Designing a minibinder for a cytochrome c-type biogenesis protein

The target is the cytochrome c-type biogenesis protein H Ig-like domain-containing protein from Burkholderiales.

Target sequence: MARELQGALVEARERAGQPTQPAATEPSTGTAANGAGSSIQGRVTLADKVKALASPEDTVFVFARPMQGSKAPLAVLRKQVKDLPFDFMLDDSLAMSPAMSLSTAHEVQVGARISKSGNPMPQPGDLQGLTATVTVGAKDVRVEIGETVR

Starting minibinder sequence: NAQEEIFMMYLEGFSLEDVEEEFRLLRRGYRRMARAGELSRELRRIFRRMLRRMRRLIRRKIRERLAQ

Predicted structure:
Amino acid sequence: MARELQGALVEARERAGQPTQPAATEPSTGTAANGAGSSIQGRVTLADKVKALASPEDTVFVFARPMQGSKAPLAVLRKQVKDLPFDFMLDDSLAMSPAMSLSTAHEVQVGARISKSGNPMPQPGDLQGLTATVTVGAKDVRVEIGETVR
Amino acid sequence: NAQEEIFMMYLEGFSLEDVEEEFRLLRRGYRRMARAGELSRELRRIFRRMLRRMRRLIRRKIRERLAQ
């Protein structure tokens, strides 16, 4: 039982650091023009050669995975095959973890995967497309779903 | 909170060793944010819950390995 006595019992004291203004509905500010480090924008398409393998109601996961550190994605967006092709934005509102988000990364791999099971973990028979390395802040990332997961 | 559920579903598919590494990374992030004064009451509650869930998953994966 390697870790039962650790970690989760260690508590950091909460600090009252709430902003005085509830501006959470404004994800960007107009004062600085360098939001490039916090989001990824692009488009997902479905390759003709695999279209017959996909059902309209199947889930599409769009995700960004860090090039180093965590094996889990930093952000995940859920759509359906019937929405394809679609534009997307990944940002910290889609973060998987409060401590690990696109704001904490420099380079990621972006991917899109059609899941028959709805399981966000890749399963044999799912369809996917993966990019090469993408710098966080990129705005025209193209992801084509065209490969079968083995 | 849909994102937390997706995260946990990813971890279900990881090896024991990989879940253990993800646990260490999350705990390190939690401790870092605590030292920096960046933890609201809500964030602390979220971190505690996620770490508890991951510890349960780790225990389950240990049991499964021992039962092989």

All structures and outcomes here come from a predictive model rather than measurement, so real binding may differ.

What happens when the starting binder takes M9Q, E22D, F23Y and M33A?

Prediction: The mutant scores about level with its parent, the best design so far, which is kept. Q9 rests on target P120 as methionine did. The shorter D22 still hydrogen bonds to target S70 but no longer to the K71 backbone, and A33 gives up target A99. Position 23 has no lasting contact either way.

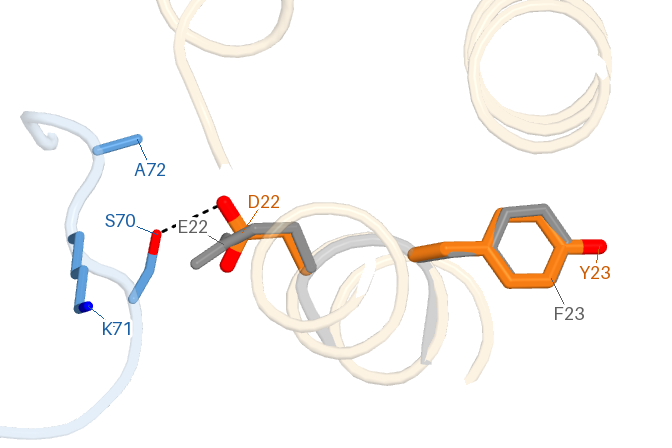
E22D and F23Y are overlaid near target S70, K71 and A72, with old side chains in gray, new ones in orange and target residues in blue. Throughout, dashed lines are the polar contacts of just the one model drawn; the text goes by what most predictions agree on, which may be fewer bonds.

How does the binder fare with R27W, R41N, M50W and R55F?

Prediction: Predicted affinity decreases. In helix 3, W50 meets target M96 and S97 but loses methionine's contact with P98. The binder shifts and engages the target's N-terminal stretch: W27 lies against A8, E11 and A12, F55 against Q6 and L9, and N41 hydrogen bonds to T20. A wider contact surface brings no net benefit here.

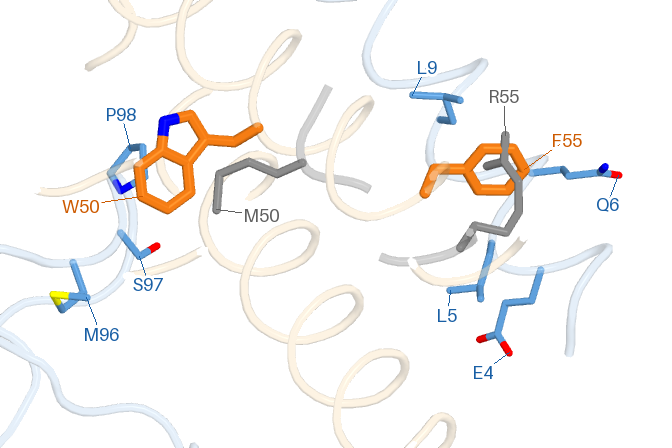
M50W and R55F are shown with target Q6, L9, M96, S97 and P98.

What do F14E and S40N do?

Prediction: The pair is predicted to weaken binding. F14, in the loop after helix 1, covers target K71, A72 and M121, whereas glutamate keeps only M121. A carboxylate probably suits this largely nonpolar patch less than a ring does, even beside a lysine. N40 also loses a faint contact with target R15.

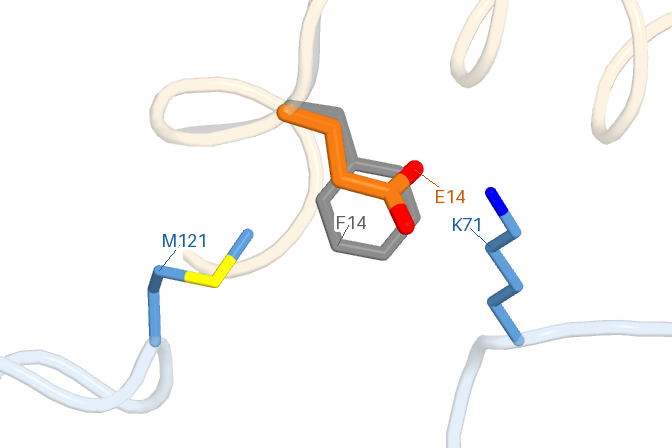
F14E is overlaid beside target K71 and M121.

What if the changes are Y10S and R24Q?

Prediction: This mutant scores far below the parent. Y10 in helix 1 lies against target P73, P120 and M121 and hydrogen bonds to the P120 backbone. Serine reaches only M121. Since position 24 makes no lasting contact, the likely cause is the nonpolar surface that the small serine leaves uncovered.

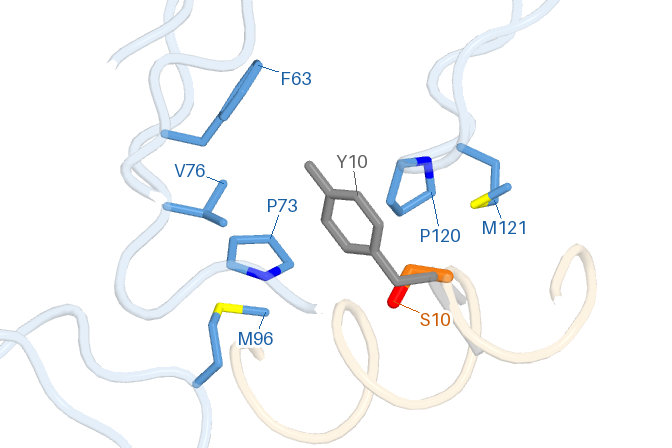
Y10S is shown among target P73, M96, P120 and M121.

What comes of pairing M9Q with E21F?

Prediction: These changes are predicted to strengthen binding, and the mutant becomes the parent. In helix 2, F21 settles against target G69, where glutamate had no lasting contact. Glycine leaves its backbone accessible, which may suit a flat ring. Q9 keeps target P120, and binder Q3 gains target M96 as the binder moves. The contacts point toward F21, but neither change is tested alone.

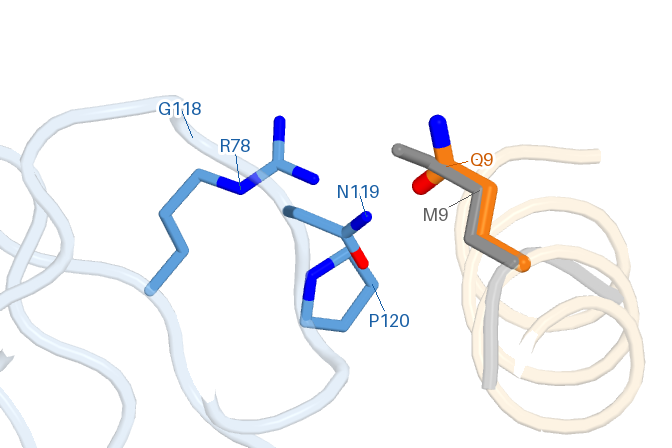
M9Q is shown near target R78, N119 and P120.

How does this parent respond to E4T, I6F, F21N and I46M?

Prediction: Predicted affinity is essentially unchanged, and the parent stays. F6 keeps target V76, M96 and P120 and adds F61, P73 and R78. However, N21 only grazes target G69, and binder Y10 loses its hydrogen bond to target P120. T4 and M46 have little or no contact. Gains and losses may cancel.

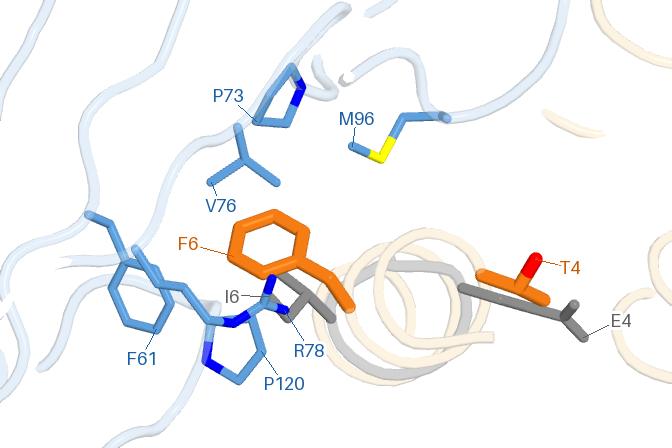
I6F and E4T are overlaid with target F61, P73, V76, R78, M96 and P120.

What is the effect of E4R, F14R, D18G and L25D?

Prediction: The mutant is expected to be a much weaker binder. R14 loses target K71 and A72, G18 removes the salt bridge to K71, and D25 only brushes target S70 and M100, where leucine sat snugly. R4 stays peripheral. Losing the hold on this target loop is a plausible cause, and glycine may also loosen helix 2.

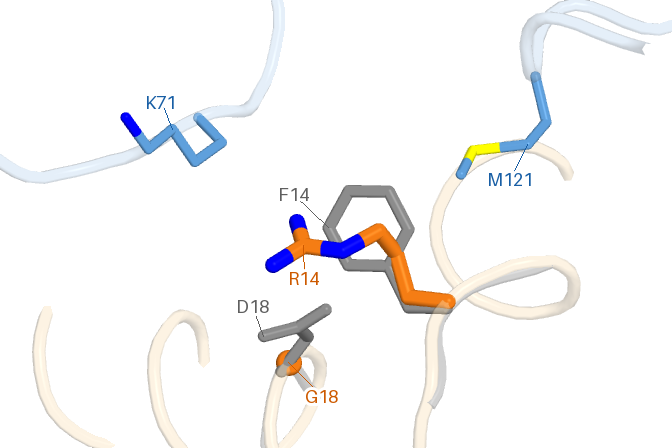
F14R and D18G are overlaid near target K71 and M121.

What about F21H with E22A?

Prediction: Predicted affinity decreases sharply. H21 still meets target G69, but alanine cannot make the hydrogen bonds that E22 formed with target S70 and the K71 backbone. Binder F7 also slips off target A72, and binder L25 off target M100. The acid at position 22 may help hold the neighboring contacts in register.

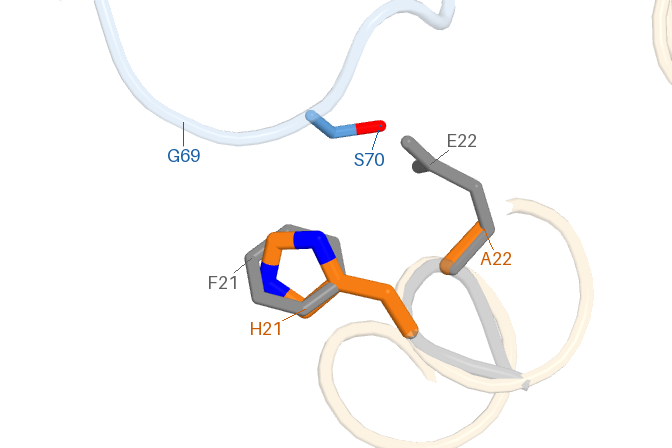
E22A and F21H are overlaid beside target G69 and S70.

Where do Q3V and F14M leave the design?

Prediction: It is far inferior by the score. Q3, near the start of helix 1, hydrogen bonds to the backbone of target V76 and L94. Valine touches target L94, A95 and M96, but its side chain cannot form those bonds. M14 keeps target K71 and A72 while losing M121. Either loss could matter.

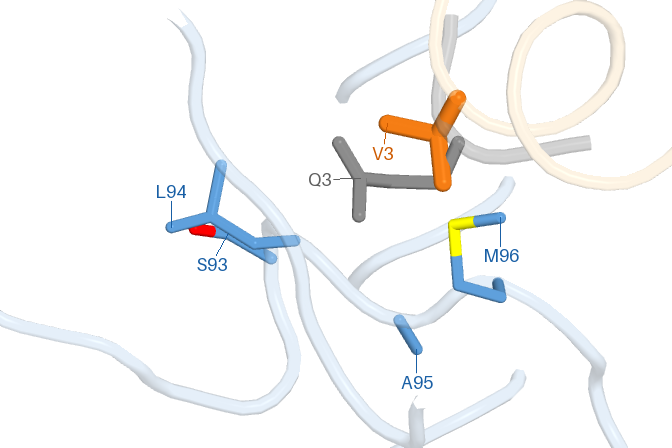
Q3V is overlaid near target L94, A95 and M96.

What follows from Q3Y, E22W, I46L and F47M?

Prediction: The mutant scores far below the parent. It cannot be placed reliably on the target, so its contacts are unknown. Bulky rings replace the hydrogen bonding Q3 and E22, which probably disturbs both polar anchors. The changes also alter helix 3, where the parent's F47 rests on target P98 and A99 and its I46 skims P98.

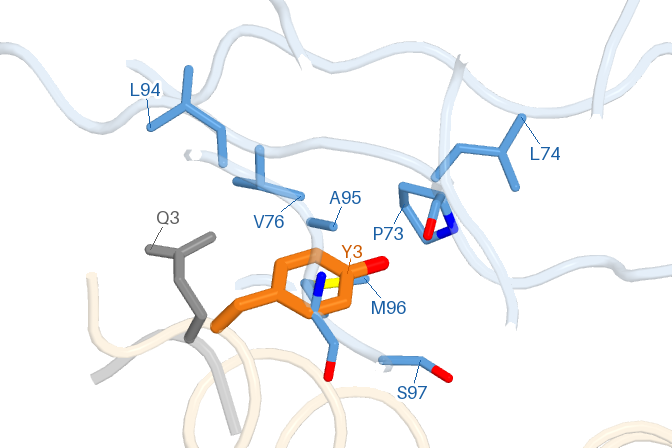
Q3Y is superimposed on the parent's placement near target V76, L94 and M96.

How do Y10R and I46F compare with the parent?

Prediction: They are predicted to weaken binding greatly. Again there is no trustworthy arrangement to read contacts from. The parent's Y10 sits among target P73, M96, P120 and M121, a nonpolar setting likely to disfavor charged arginine. Its I46 only skims target P98, though the larger F46 could contribute too.

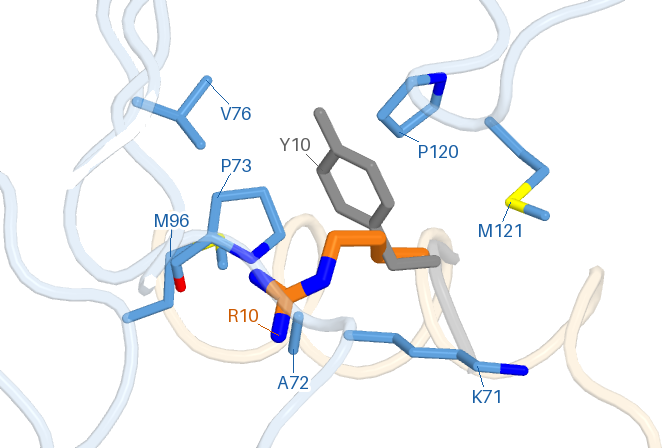
Y10R is superimposed on the parent's placement among target P73, M96, P120 and M121.

What happens with F7Y and E22D?

Prediction: Predicted affinity increases, and both changes are carried forward. Y7 in helix 1 keeps target A72 and M96 and extends to S97 and M100. D22 holds the hydrogen bond to target S70 but drops the one to K71, while binder F47 leaves target A99. Tyrosine's longer reach is the likelier benefit, although it is not tested alone.

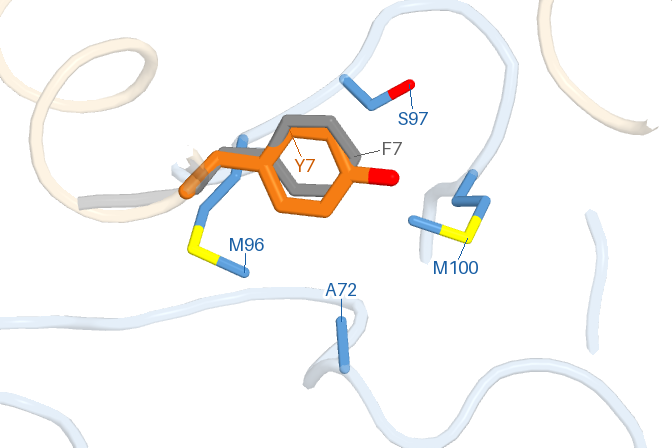
F7Y is overlaid with target A72, M96, S97 and M100.

What do Y10F and E42R do to this parent?

Prediction: The result is expected to be a far weaker binder. F10 retains target P73, M96, P120 and M121 but lacks the hydroxyl that bonded to the P120 backbone. That bond may matter for seating an aromatic ring here. Position 42 has no lasting target contact, yet its charge reversal could act indirectly in the arginine-rich helix 3.

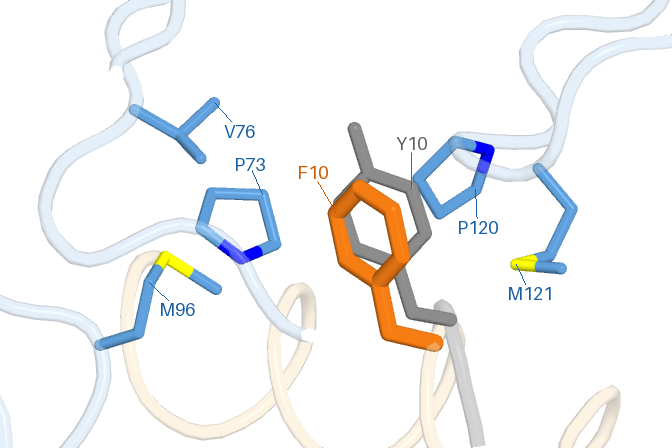
Y10F is shown with target P73, M96, P120 and M121.

How does the combination of D22N and A34V fare?

Prediction: It scores far below the parent. N22 still hydrogen bonds to target S70, and position 34 has no lasting target contact before or after, so the contacts do not explain the drop. Loss of negative charge near target K71 is one possibility, and valine's poorer fit to a helix is another.

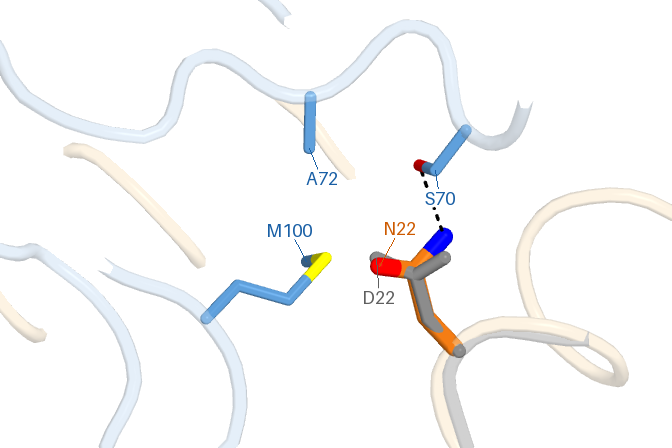
D22N is overlaid near target S70, A72 and M100.

What if the binder takes A2E, Y10I, G29S and M33A?

Prediction: This mutant is superior by the score and becomes the parent. E2 forms a new salt bridge with target R78, and S29 gains a contact with target A99. I10 covers target P73, M96, P120 and M121 without tyrosine's hydrogen bond, so that bond is dispensable in this combination. A33 sheds only a marginal contact. Isoleucine may fit the patch well, or the new contacts may compensate for it.

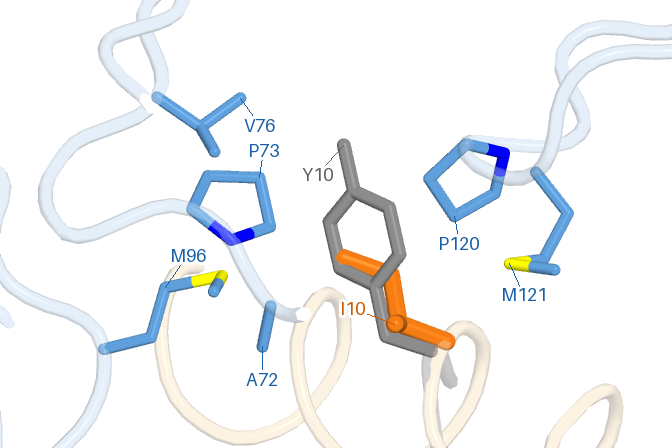
Y10I is shown among target P73, V76, M96, P120 and M121.

What is the effect of F14A with R49I?

Prediction: The pair is predicted to weaken binding. Alanine loses the ring's contacts with target K71 and A72 and scarcely reaches M121, while position 49 makes no lasting contact. This fits the earlier replacements of F14, each of which covered less of the patch.

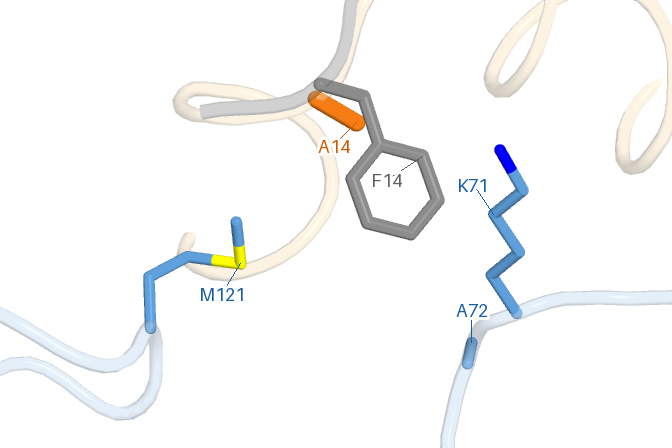
F14A is shown beside target K71, A72 and M121.

What about I10L and E42D?

Prediction: Predicted affinity stays about the same, so the parent is kept. L10 holds target P120 and M121 and exchanges P73 and M96 for A72. Position 42 remains acidic and away from the interface. The site appears to tolerate either branched nonpolar side chain.

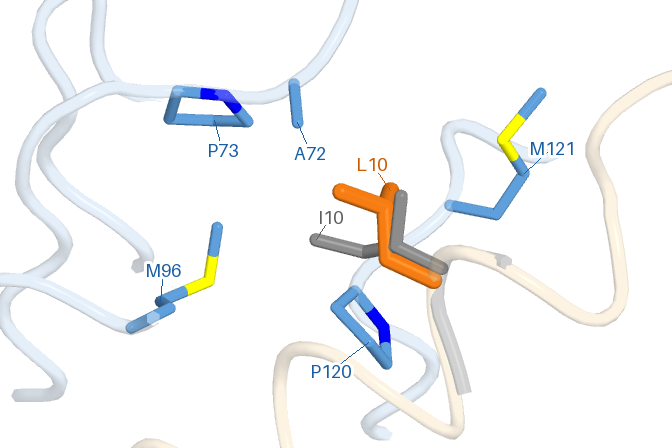
I10L is shown with target A72, P73, M96, P120 and M121.

How do L43K and I46V affect the design?

Prediction: The mutant scores on a par with the parent and is not adopted. K43 gives up only glancing contacts with target L9, A12 and P98, and the smaller V46 still rests on P98. This edge of helix 3 seems forgiving.

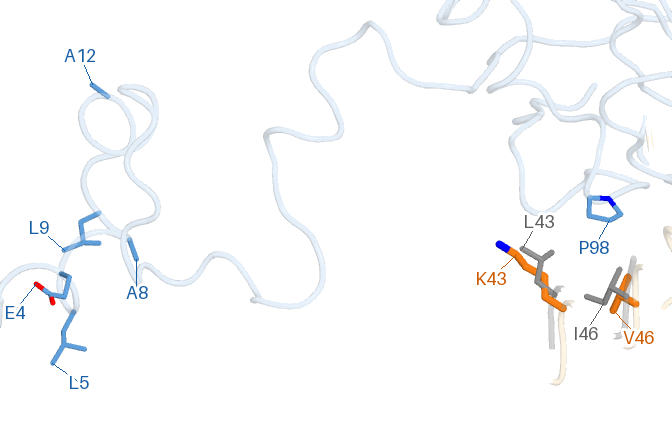
I46V and L43K are shown near target L9, A12 and P98.

The best design overall carries A2E, F7Y, M9Q, Y10I, E21F, E22D, G29S and M33A. It is expected to be a much stronger binder than the starting design, and its interface is predicted with confidence.

Final sequence: NEQEEIYMQILEGFSLEDVEFDFRLLRRSYRRAARAGELSRELRRIFRRMLRRMRRLIRRKIRERLAQ

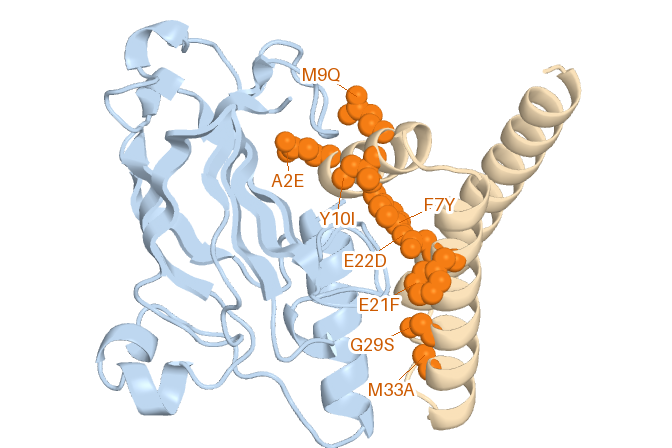
The whole final complex is shown with the target in pale blue, the binder in pale orange and side chains that differ from the start as orange spheres.

What does this target want from a binder?

The predictions favor nonpolar cover for the target's proline- and methionine-rich loops, bordered by polar anchors. Because every mutant combines changes, preferences at single positions are inferences. On helix 1, they favor glutamine at 3 for the backbone of target V76 and L94, an acid at 2 for target R78, a hydrophobic residue at 6 for target V76, M96 and P120, and tyrosine at 7 reaching target S97 and M100. Position 10 suits isoleucine or leucine against target P120 and M121, or tyrosine with its backbone hydrogen bond.

Around the target loop from G69 to A72, the favored binder residues are phenylalanine at 14 and 21, aspartate at 18 for the salt bridge to target K71, and either acid at 22 for target S70. Binder L25 and S29 meet target M100 and A99, while nonpolar side chains at binder positions 26, 46, 47 and 50 gather around target P98.

The predictions argue against replacing binder Q3 or F14, removing the acids at 18 and 22, or putting serine or arginine at 10. Even the conservative Y10F and D22N appear in mutants that score far lower. Adding bulky rings simply to widen the interface brings no reliable predicted gain, so the safer course is to keep the anchors and add contacts beside them.